Fitting a nanobody to a Streptomyces sensor domain protein

The target, a sensor domain-containing protein from Streptomyces, presents a chemically mixed surface. Acidic and basic side chains lie among aromatic rings and aliphatic groups, so a binder has to cover greasy patches without stranding the charges beside them. Here the binder is a nanobody, altered in successive designs that are each compared with the baseline, the best design so far. All structures and binding effects are model predictions, not experimental findings.

The target sequence: MARKSGRRLAAVAALLTAVGLTSACGDGTEPADAAKNPGNATSTAAGKPARRTEPLTAAELRPALLTAEQVVGFEITGSSARDGAAEESSYDAEETVSPDACRPVRDATKGDGEETAAAQSTMYRGKSALAPRSTNLLSYSEEAARTRMTLLREALGTCDRFSFSNAFGKAAVTSEVLDAPDLGDDTLRYRTLSRLDEGGFAWKLVTAVRVGGVIATMDVQEVTGPLSPEKLATFKPEPGPDEEVIAGLVENVTDAQGASGR

The starting nanobody: QVQLQESGGGSVQAGGSLKLSCAASGRTEGIYLMGWFRQAPGQDREFVATIEWDGKPRYADSVKGRFTISRDNAKNTGYLQMNSLKPEDTAVYYCAALASFGGNPSDPWLYWGQGTQVTVSS

The predicted pose of the binder on its target:
């Protein structure tokens, strides 16, 4: 059992029973008349669905992953979920990022050690795909998720060029901020091009969406061998049908965080 | 690190056959795809064939029916059997591998071999 226990965040669950007091009864101190008008009593809050405040667990994140029915045209090839932060063994090699301030761009789809749970899945677009599409759910407190999105946004503003090095090789990276879809509470989209020291190129299109305390990411990666300067300058990663997939993932996370009856 | 070493290249007359091998060494447990690409002088490297961990092959249209890719996972070695060779198959052939380590499949790393020359004379 590597899971940390000993914090009294379970007392927050006891406060959910205090919310039960607000739903109890037709007494004058209890909003019985509000309960008779569920749609009307909640109309002023109708645009802001009730969300739990505790981070989601692995057991709660797993059903928020995309299903085969949601990704027609893709084959889901693996999924996993864990409570706690990634173990150090999930990283095979020490990695340096230069400038270090650019690490949020490099690590946007990975746990940073502050997540309390994570889930991920991998899928391929038919038999022609050479690289997977990956979705990731990273669960945080809402404050920590907001901070992570802020750090990513700030890094994207200054890290149009950076490098990283690990046991597998070195890469020189350029990044470009893209127009983001209007999803969840906060959305960023960007593309990186990595020039690999063996002469190939890797493109990654990342969409990161915060929904409360969860950061949902989807990345589309395309890898090539060496390209002529002309072809490199005009290469555009195919976006595919991923907009509907990303929206579906965000909907699943929203449902997992809502108090609505499912 | 993963290292890839090709062998089996050479010269052959049109209509002939060659079999290329690609031996992987180093941290090979993360390799989920192996493949072959080729590059003629003055051209970009082009896809020839790939094979996934589970043995599913894919081929460029130009080589379907003539080339067969296979792999031996116990030896971490991929093979390209090239039959009915044509002069336009002349190129340097590169082995490639995609690996994903650390449990993050969204961050694959691409490895290349040094290349082996295939020359098909008319």

Numbering runs sequentially along each chain rather than by an antibody scheme. At the start, most contacts come from the nanobody's third binding loop, CDR3.

The first design changes F to L at position 101, G to S at 102 and W to T at 109, all in CDR3, and is predicted to weaken binding. The binder's F101 and W109 both rest against the target's F168, with W109 also reaching F164 and L196. Removing both rings may leave that patch poorly covered, but the variant cannot be placed reliably.

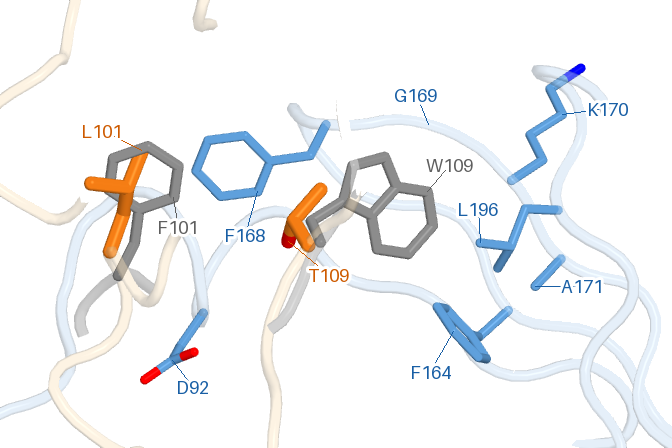
W to T at 109 and F to L at 101 near the target's F164, F168 and L196, with old side chains gray, new ones orange and target residues blue. Only one of the repeated predictions is pictured each time, with dashes for its possible hydrogen bonds; the description keeps to bonds found in a majority of the models.

Next comes K to Y at position 56, in CDR2. Computed binding goes down. The lysine only grazes the target's E75, and tyrosine gives up its complementary charge. With no dependable pose for the variant, the cause is uncertain.

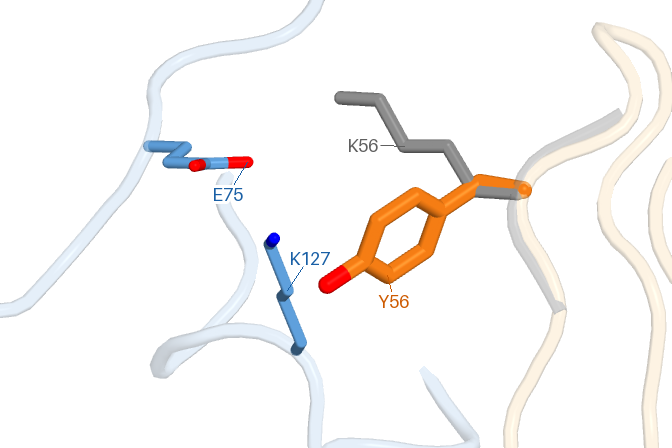
K to Y at 56, overlaid on the earlier pose, with the target's E75 and K127.

Changing G to V at position 102, S to R at 106, L to N at 110 and Y to W at 111 is predicted to diminish binding. In the baseline, S106 hydrogen-bonds to the target's K204 and D219, L110 lies against V223 and T224, and Y111 meets F168. Arginine may crowd the first site and asparagine may be too polar for the second, though the new arrangement is unresolved.

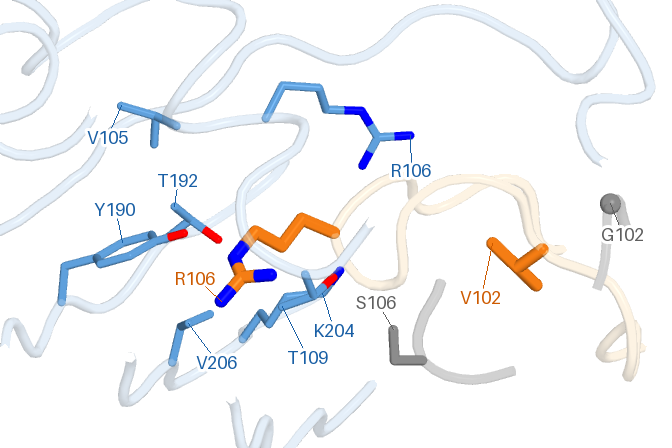
S to R at 106 and G to V at 102, overlaid on the earlier pose, with the target's R106, T109 and K204.

Another CDR3 design combines L to Y at position 98, G to D at 102, P to Y at 105 and D to T at 107. It is computed to be unfavorable. Threonine cannot keep the aspartate's salt bridges to the target's R106 and K110, and tyrosines replace compact contacts with L130 and T122. No trustworthy pose shows which matters.

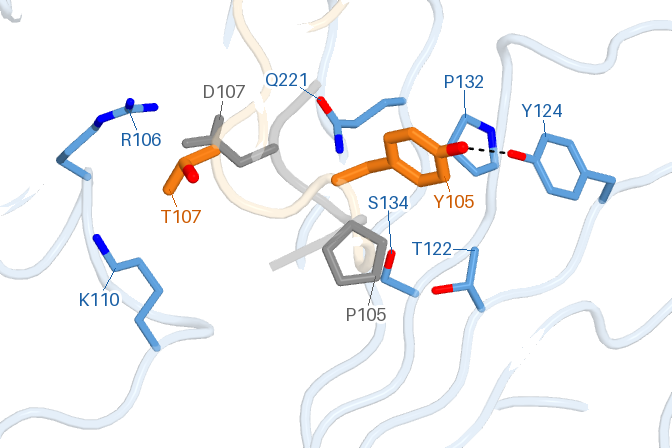
P to Y at 105 and D to T at 107 with the target's R106, K110 and T122.

E to D at position 29, F to P at 101 and P to L at 108 are together predicted to strengthen binding. In CDR1, D29 hydrogen-bonds to the target's Y91, where the glutamate had no stable partner. P101 keeps contact with the target's F168 and adds Y91, while L108 extends beyond Q221 to P132 and V223. The broader coverage plausibly helps, and all three changes enter the baseline.

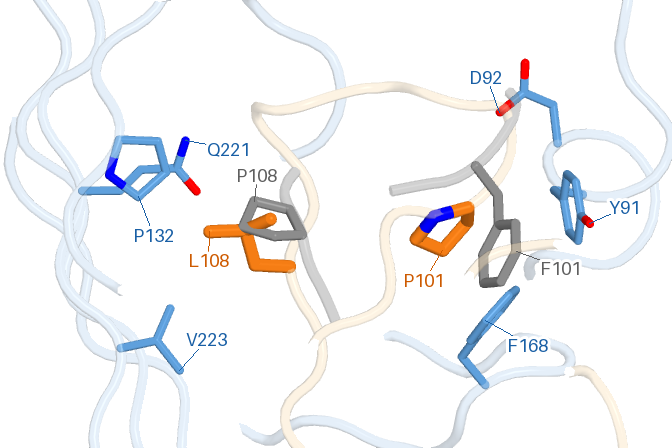
F to P at 101 and P to L at 108 with the target's Y91, F168, Q221 and V223.

The next design makes D to N at position 54, K to Y at 56, G to S at 102 and D to N at 107. Computed binding goes up, and all four are kept. Y56 trades the salt bridge that lysine now makes with the target's E75 for a hydrogen bond, lies along E75 and T77, and bonds to the I76 backbone. N107 gives up a salt bridge with the target's R106 but hydrogen-bonds to R106 and K204, and no longer puts a negative charge near E95. N54 and S102 make only glancing contact. Tyrosine at 56 fared poorly alone, so its value seems to depend on its surroundings.

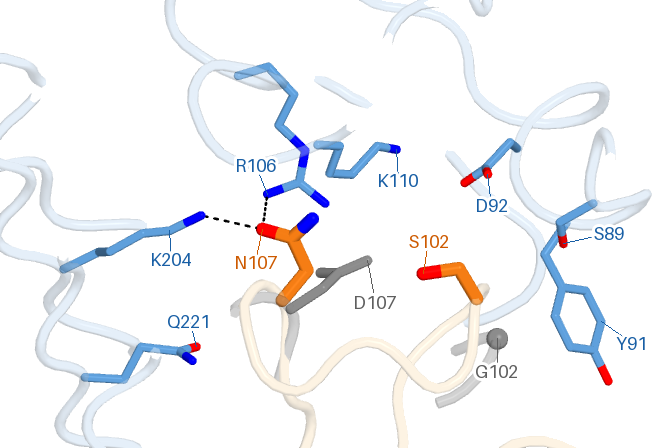
D to N at 107 and G to S at 102 with the target's Y91, R106 and K204.

On its own, Y to W at position 32 in CDR1 is predicted to boost binding. The tyrosine only skims the target's T77, T122 and Y124, whereas tryptophan settles against T122. The larger ring probably fills the gap better, and it stays.

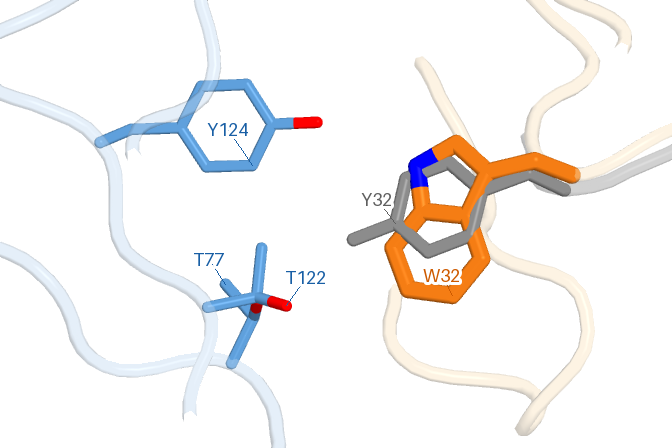
Y to W at 32 with the target's T77, T122 and Y124.

Pairing W to R at position 53 with W to T at 109 is computed to be favorable. Neither residue at 53, in CDR2, holds a contact, and T109 gives up most of the tryptophan's coverage of the target's F164, F168 and L196. The binder's P101 gains a backbone hydrogen bond to the target's S89, but N107 loses its bond to R106. The contacts do not readily explain the gain. Both changes carry forward.

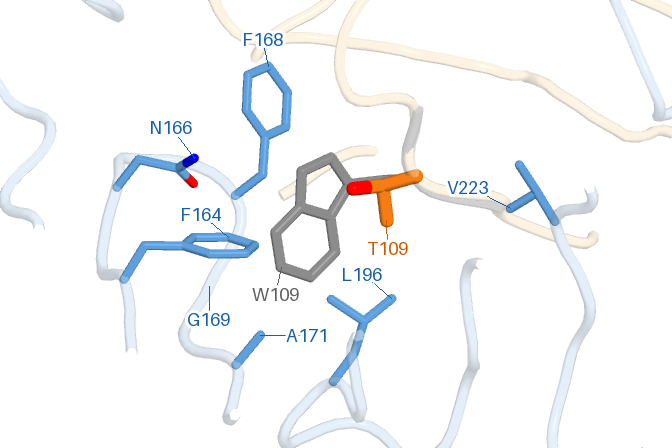
W to T at 109 with the target's F164, F168 and L196.

A design with W to Y at position 32, Y to K at 56, P to I at 101 and Y to L at 111 is predicted to weaken binding sharply. Y32 exchanges close contact with the target's T122 and P132 for a hydrogen bond to Y124. K56 restores the salt bridge to the target's E75 but loses T77, I101 lacks the bond to S89, and L111 still meets F168. The new polar contacts apparently cannot offset the losses.

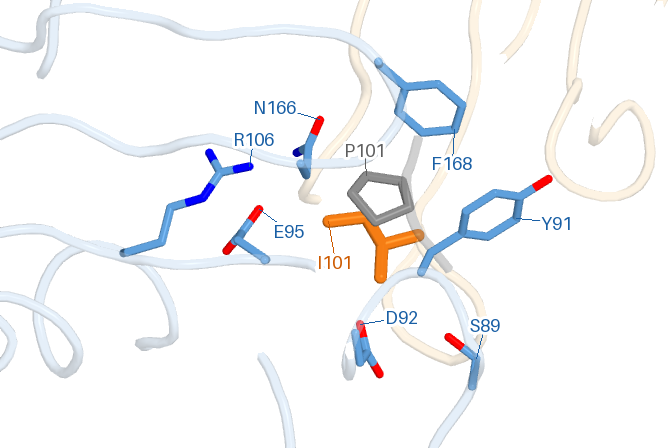
P to I at 101 with the target's S89, Y91 and F168.

With R to N at position 58 in CDR2, computed binding goes down steeply. The arginine forms a salt bridge with the target's E75, leans on Y124 and hydrogen-bonds to the backbone of G126 and S128. Short, neutral asparagine is unlikely to span these partners, and the variant finds no reliable placement.

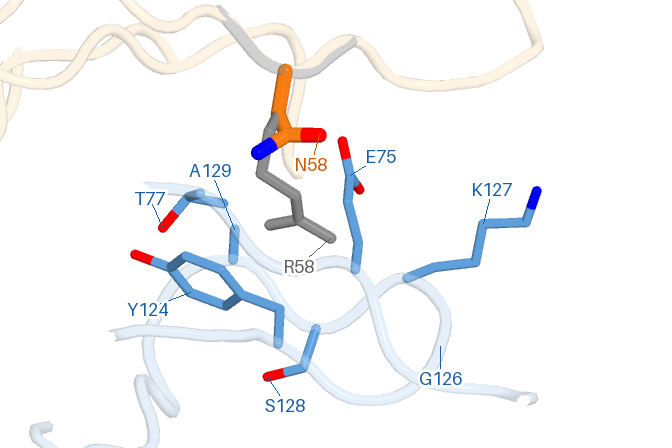
R to N at 58, overlaid on the earlier pose, with the target's E75, Y124, G126 and S128.

R to Y at position 27, P to Y at 101, S to L at 106 and N to Y at 107 are predicted to diminish binding greatly. The nanobody adopts a different pose. CDR1's residue 27 loses its salt bridge to the target's E94, and Y101 lacks the bond to S89. L106 moves from the target's K110 toward G78 and Q120, and Y107 leaves R106 and K204 for Y91 and Q120. The added bulk may not fit the earlier arrangement.

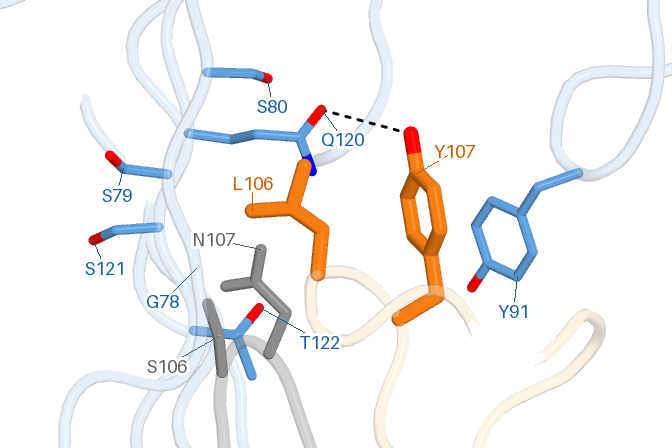
S to L at 106 and N to Y at 107, with the old binder overlaid on the new pose, near the target's G78, Y91 and Q120.

S to W at position 106 alone is computed to be unfavorable. Tryptophan keeps contact with the target's K110 and adds Q120, but the binder's R58 sits less snugly against E75. Extra bulk here may disturb the fit elsewhere.

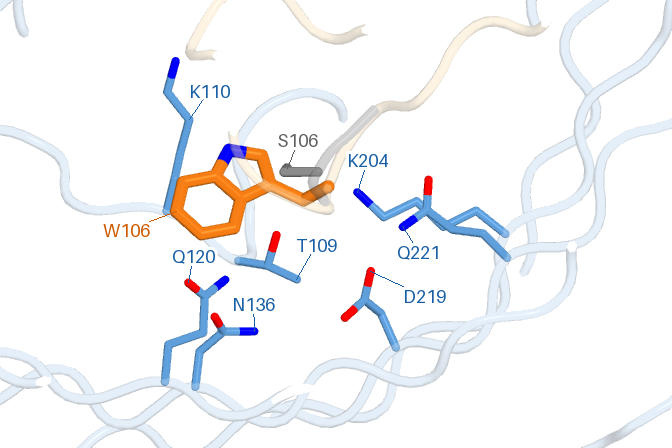
S to W at 106 with the target's K110 and Q120.

For E to L at position 52 with P to T at 57, both in CDR2, computed binding goes down. Leucine touches the target's T77 but cannot hydrogen-bond to it as glutamate does. Position 57 stays out of contact, though losing proline could loosen the loop. The binder's P101 also loses its bond to the target's S89.

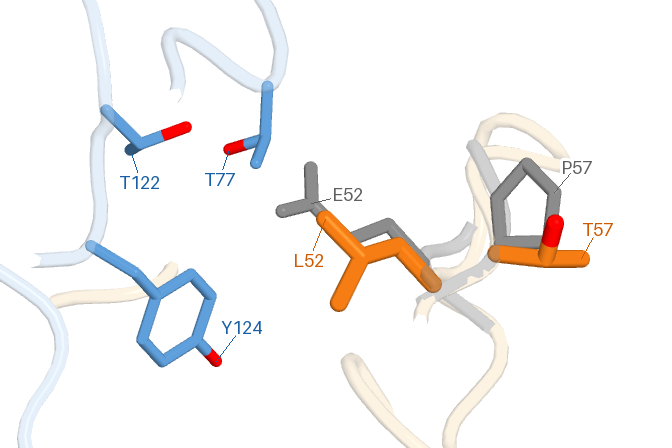
E to L at 52 and P to T at 57 with the target's T77, T122 and Y124.

The single change Y to N at position 56 is predicted to weaken binding substantially. Asparagine bonds to the backbone of the target's T77, but no longer reaches E75 or offers a ring to lie along that strand. The binder's N54 and P101 lose hydrogen bonds too. In this baseline, the ring seems to matter.

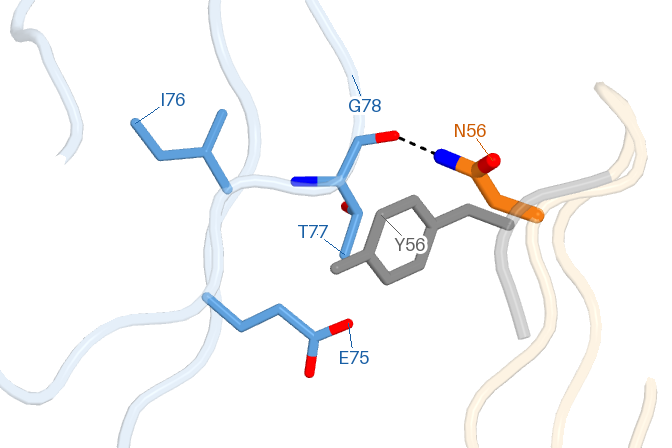
Y to N at 56 with the target's E75 and T77.

Combining Y to T at position 56, P to I at 101 and L to Q at 110 is computed to be strongly unfavorable. T56 touches the target's T77 but not E75, and I101 again lacks the bond to S89. Q110 gains hydrogen bonds to the target's backbone at F201 and T224 while leaving L130. The blame cannot be divided among them.

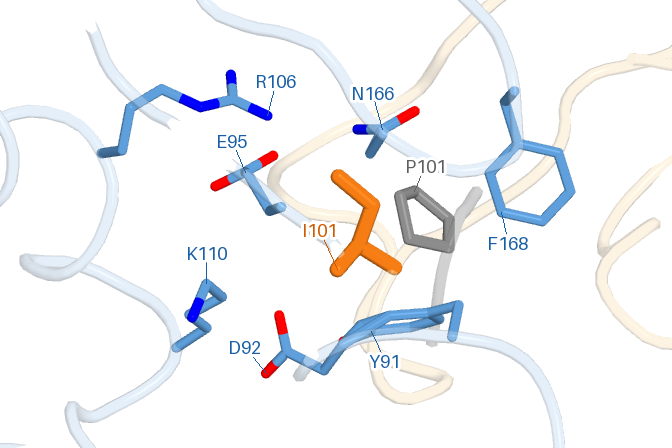
P to I at 101 with the target's Y91, N166 and F168.

R to K at position 27, P to L at 105 and N to F at 107 are predicted to diminish binding. K27 keeps its contacts with the target's Y91 and F168 but loses the salt bridge to E94, and L105 loses T122. F107 reaches the target's F164 and L196 at the price of hydrogen bonds to K204 and Q221, apparently a poor exchange.

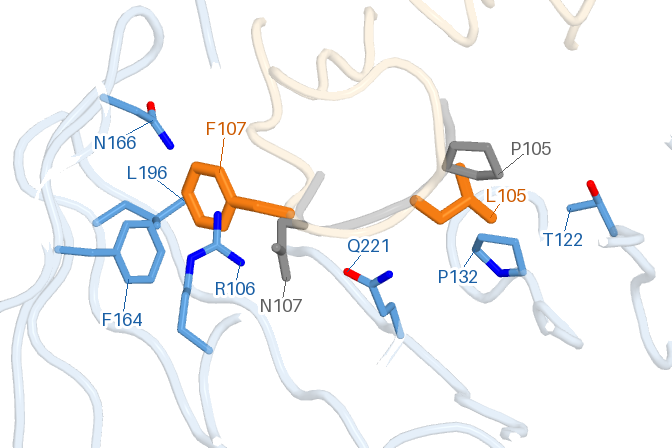
N to F at 107 and P to L at 105 with the target's T122, F164, L196 and Q221.

With Y to S at position 56 and S to A at 106, computed binding goes down by a wide margin. S56 bonds to the backbone of the target's T77 but loses E75, much as asparagine did, and A106 loses K110. The binder's R58 also loosens against E75. The missing ring is a likely contributor.

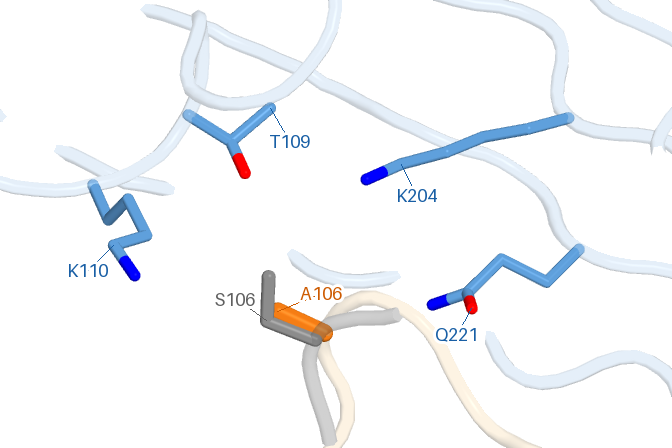
S to A at 106 with the target's T109, K110 and Q221.

The best design overall is the baseline reached with R53 and T109, which also carries D29, W32, N54, Y56, P101, S102, N107 and L108. It has a confidently modelled interface and is predicted to bind far better than the start.

Its sequence: QVQLQESGGGSVQAGGSLKLSCAASGRTDGIWLMGWFRQAPGQDREFVATIERNGYPRYADSVKGRFTISRDNAKNTGYLQMNSLKPEDTAVYYCAALASPSGNPSNLTLYWGQGTQVTVSS

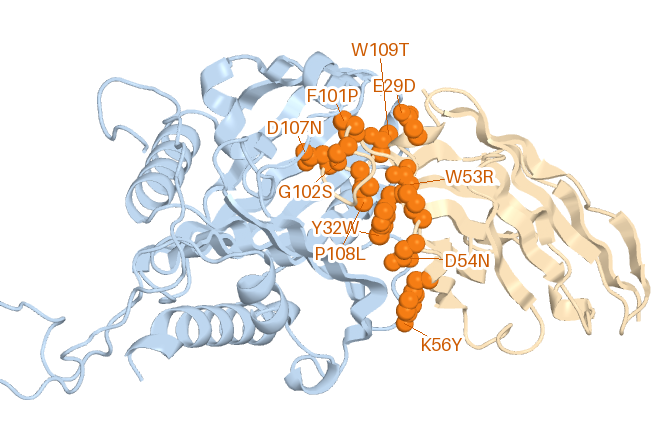
The final complex, with the target pale blue, the binder pale orange and side chains that differ from the start as orange spheres.

The predictions favor a binder that holds the target's E75 and T77 strand with arginine at 58 and, in this setting, tyrosine at 56, and that covers T122 with tryptophan at 32. Single changes support each of these choices. Evidence from combined changes is less direct, but it favors R27, D29 and P101 around the target's Y91, a hydrogen-bonding E52 beside T77, neutral, polar N107 near R106 and K204, and leucines at 108 and 110 against the strand bearing Q221 and V223.

The predictions argue against shortening 58, putting small residues at 56, adding bulk at 106, and trading hydrogen bonds at 52 or 107 for hydrophobic contact. They favor large rings only in particular places, since the best design does without the original ones at 101 and 109.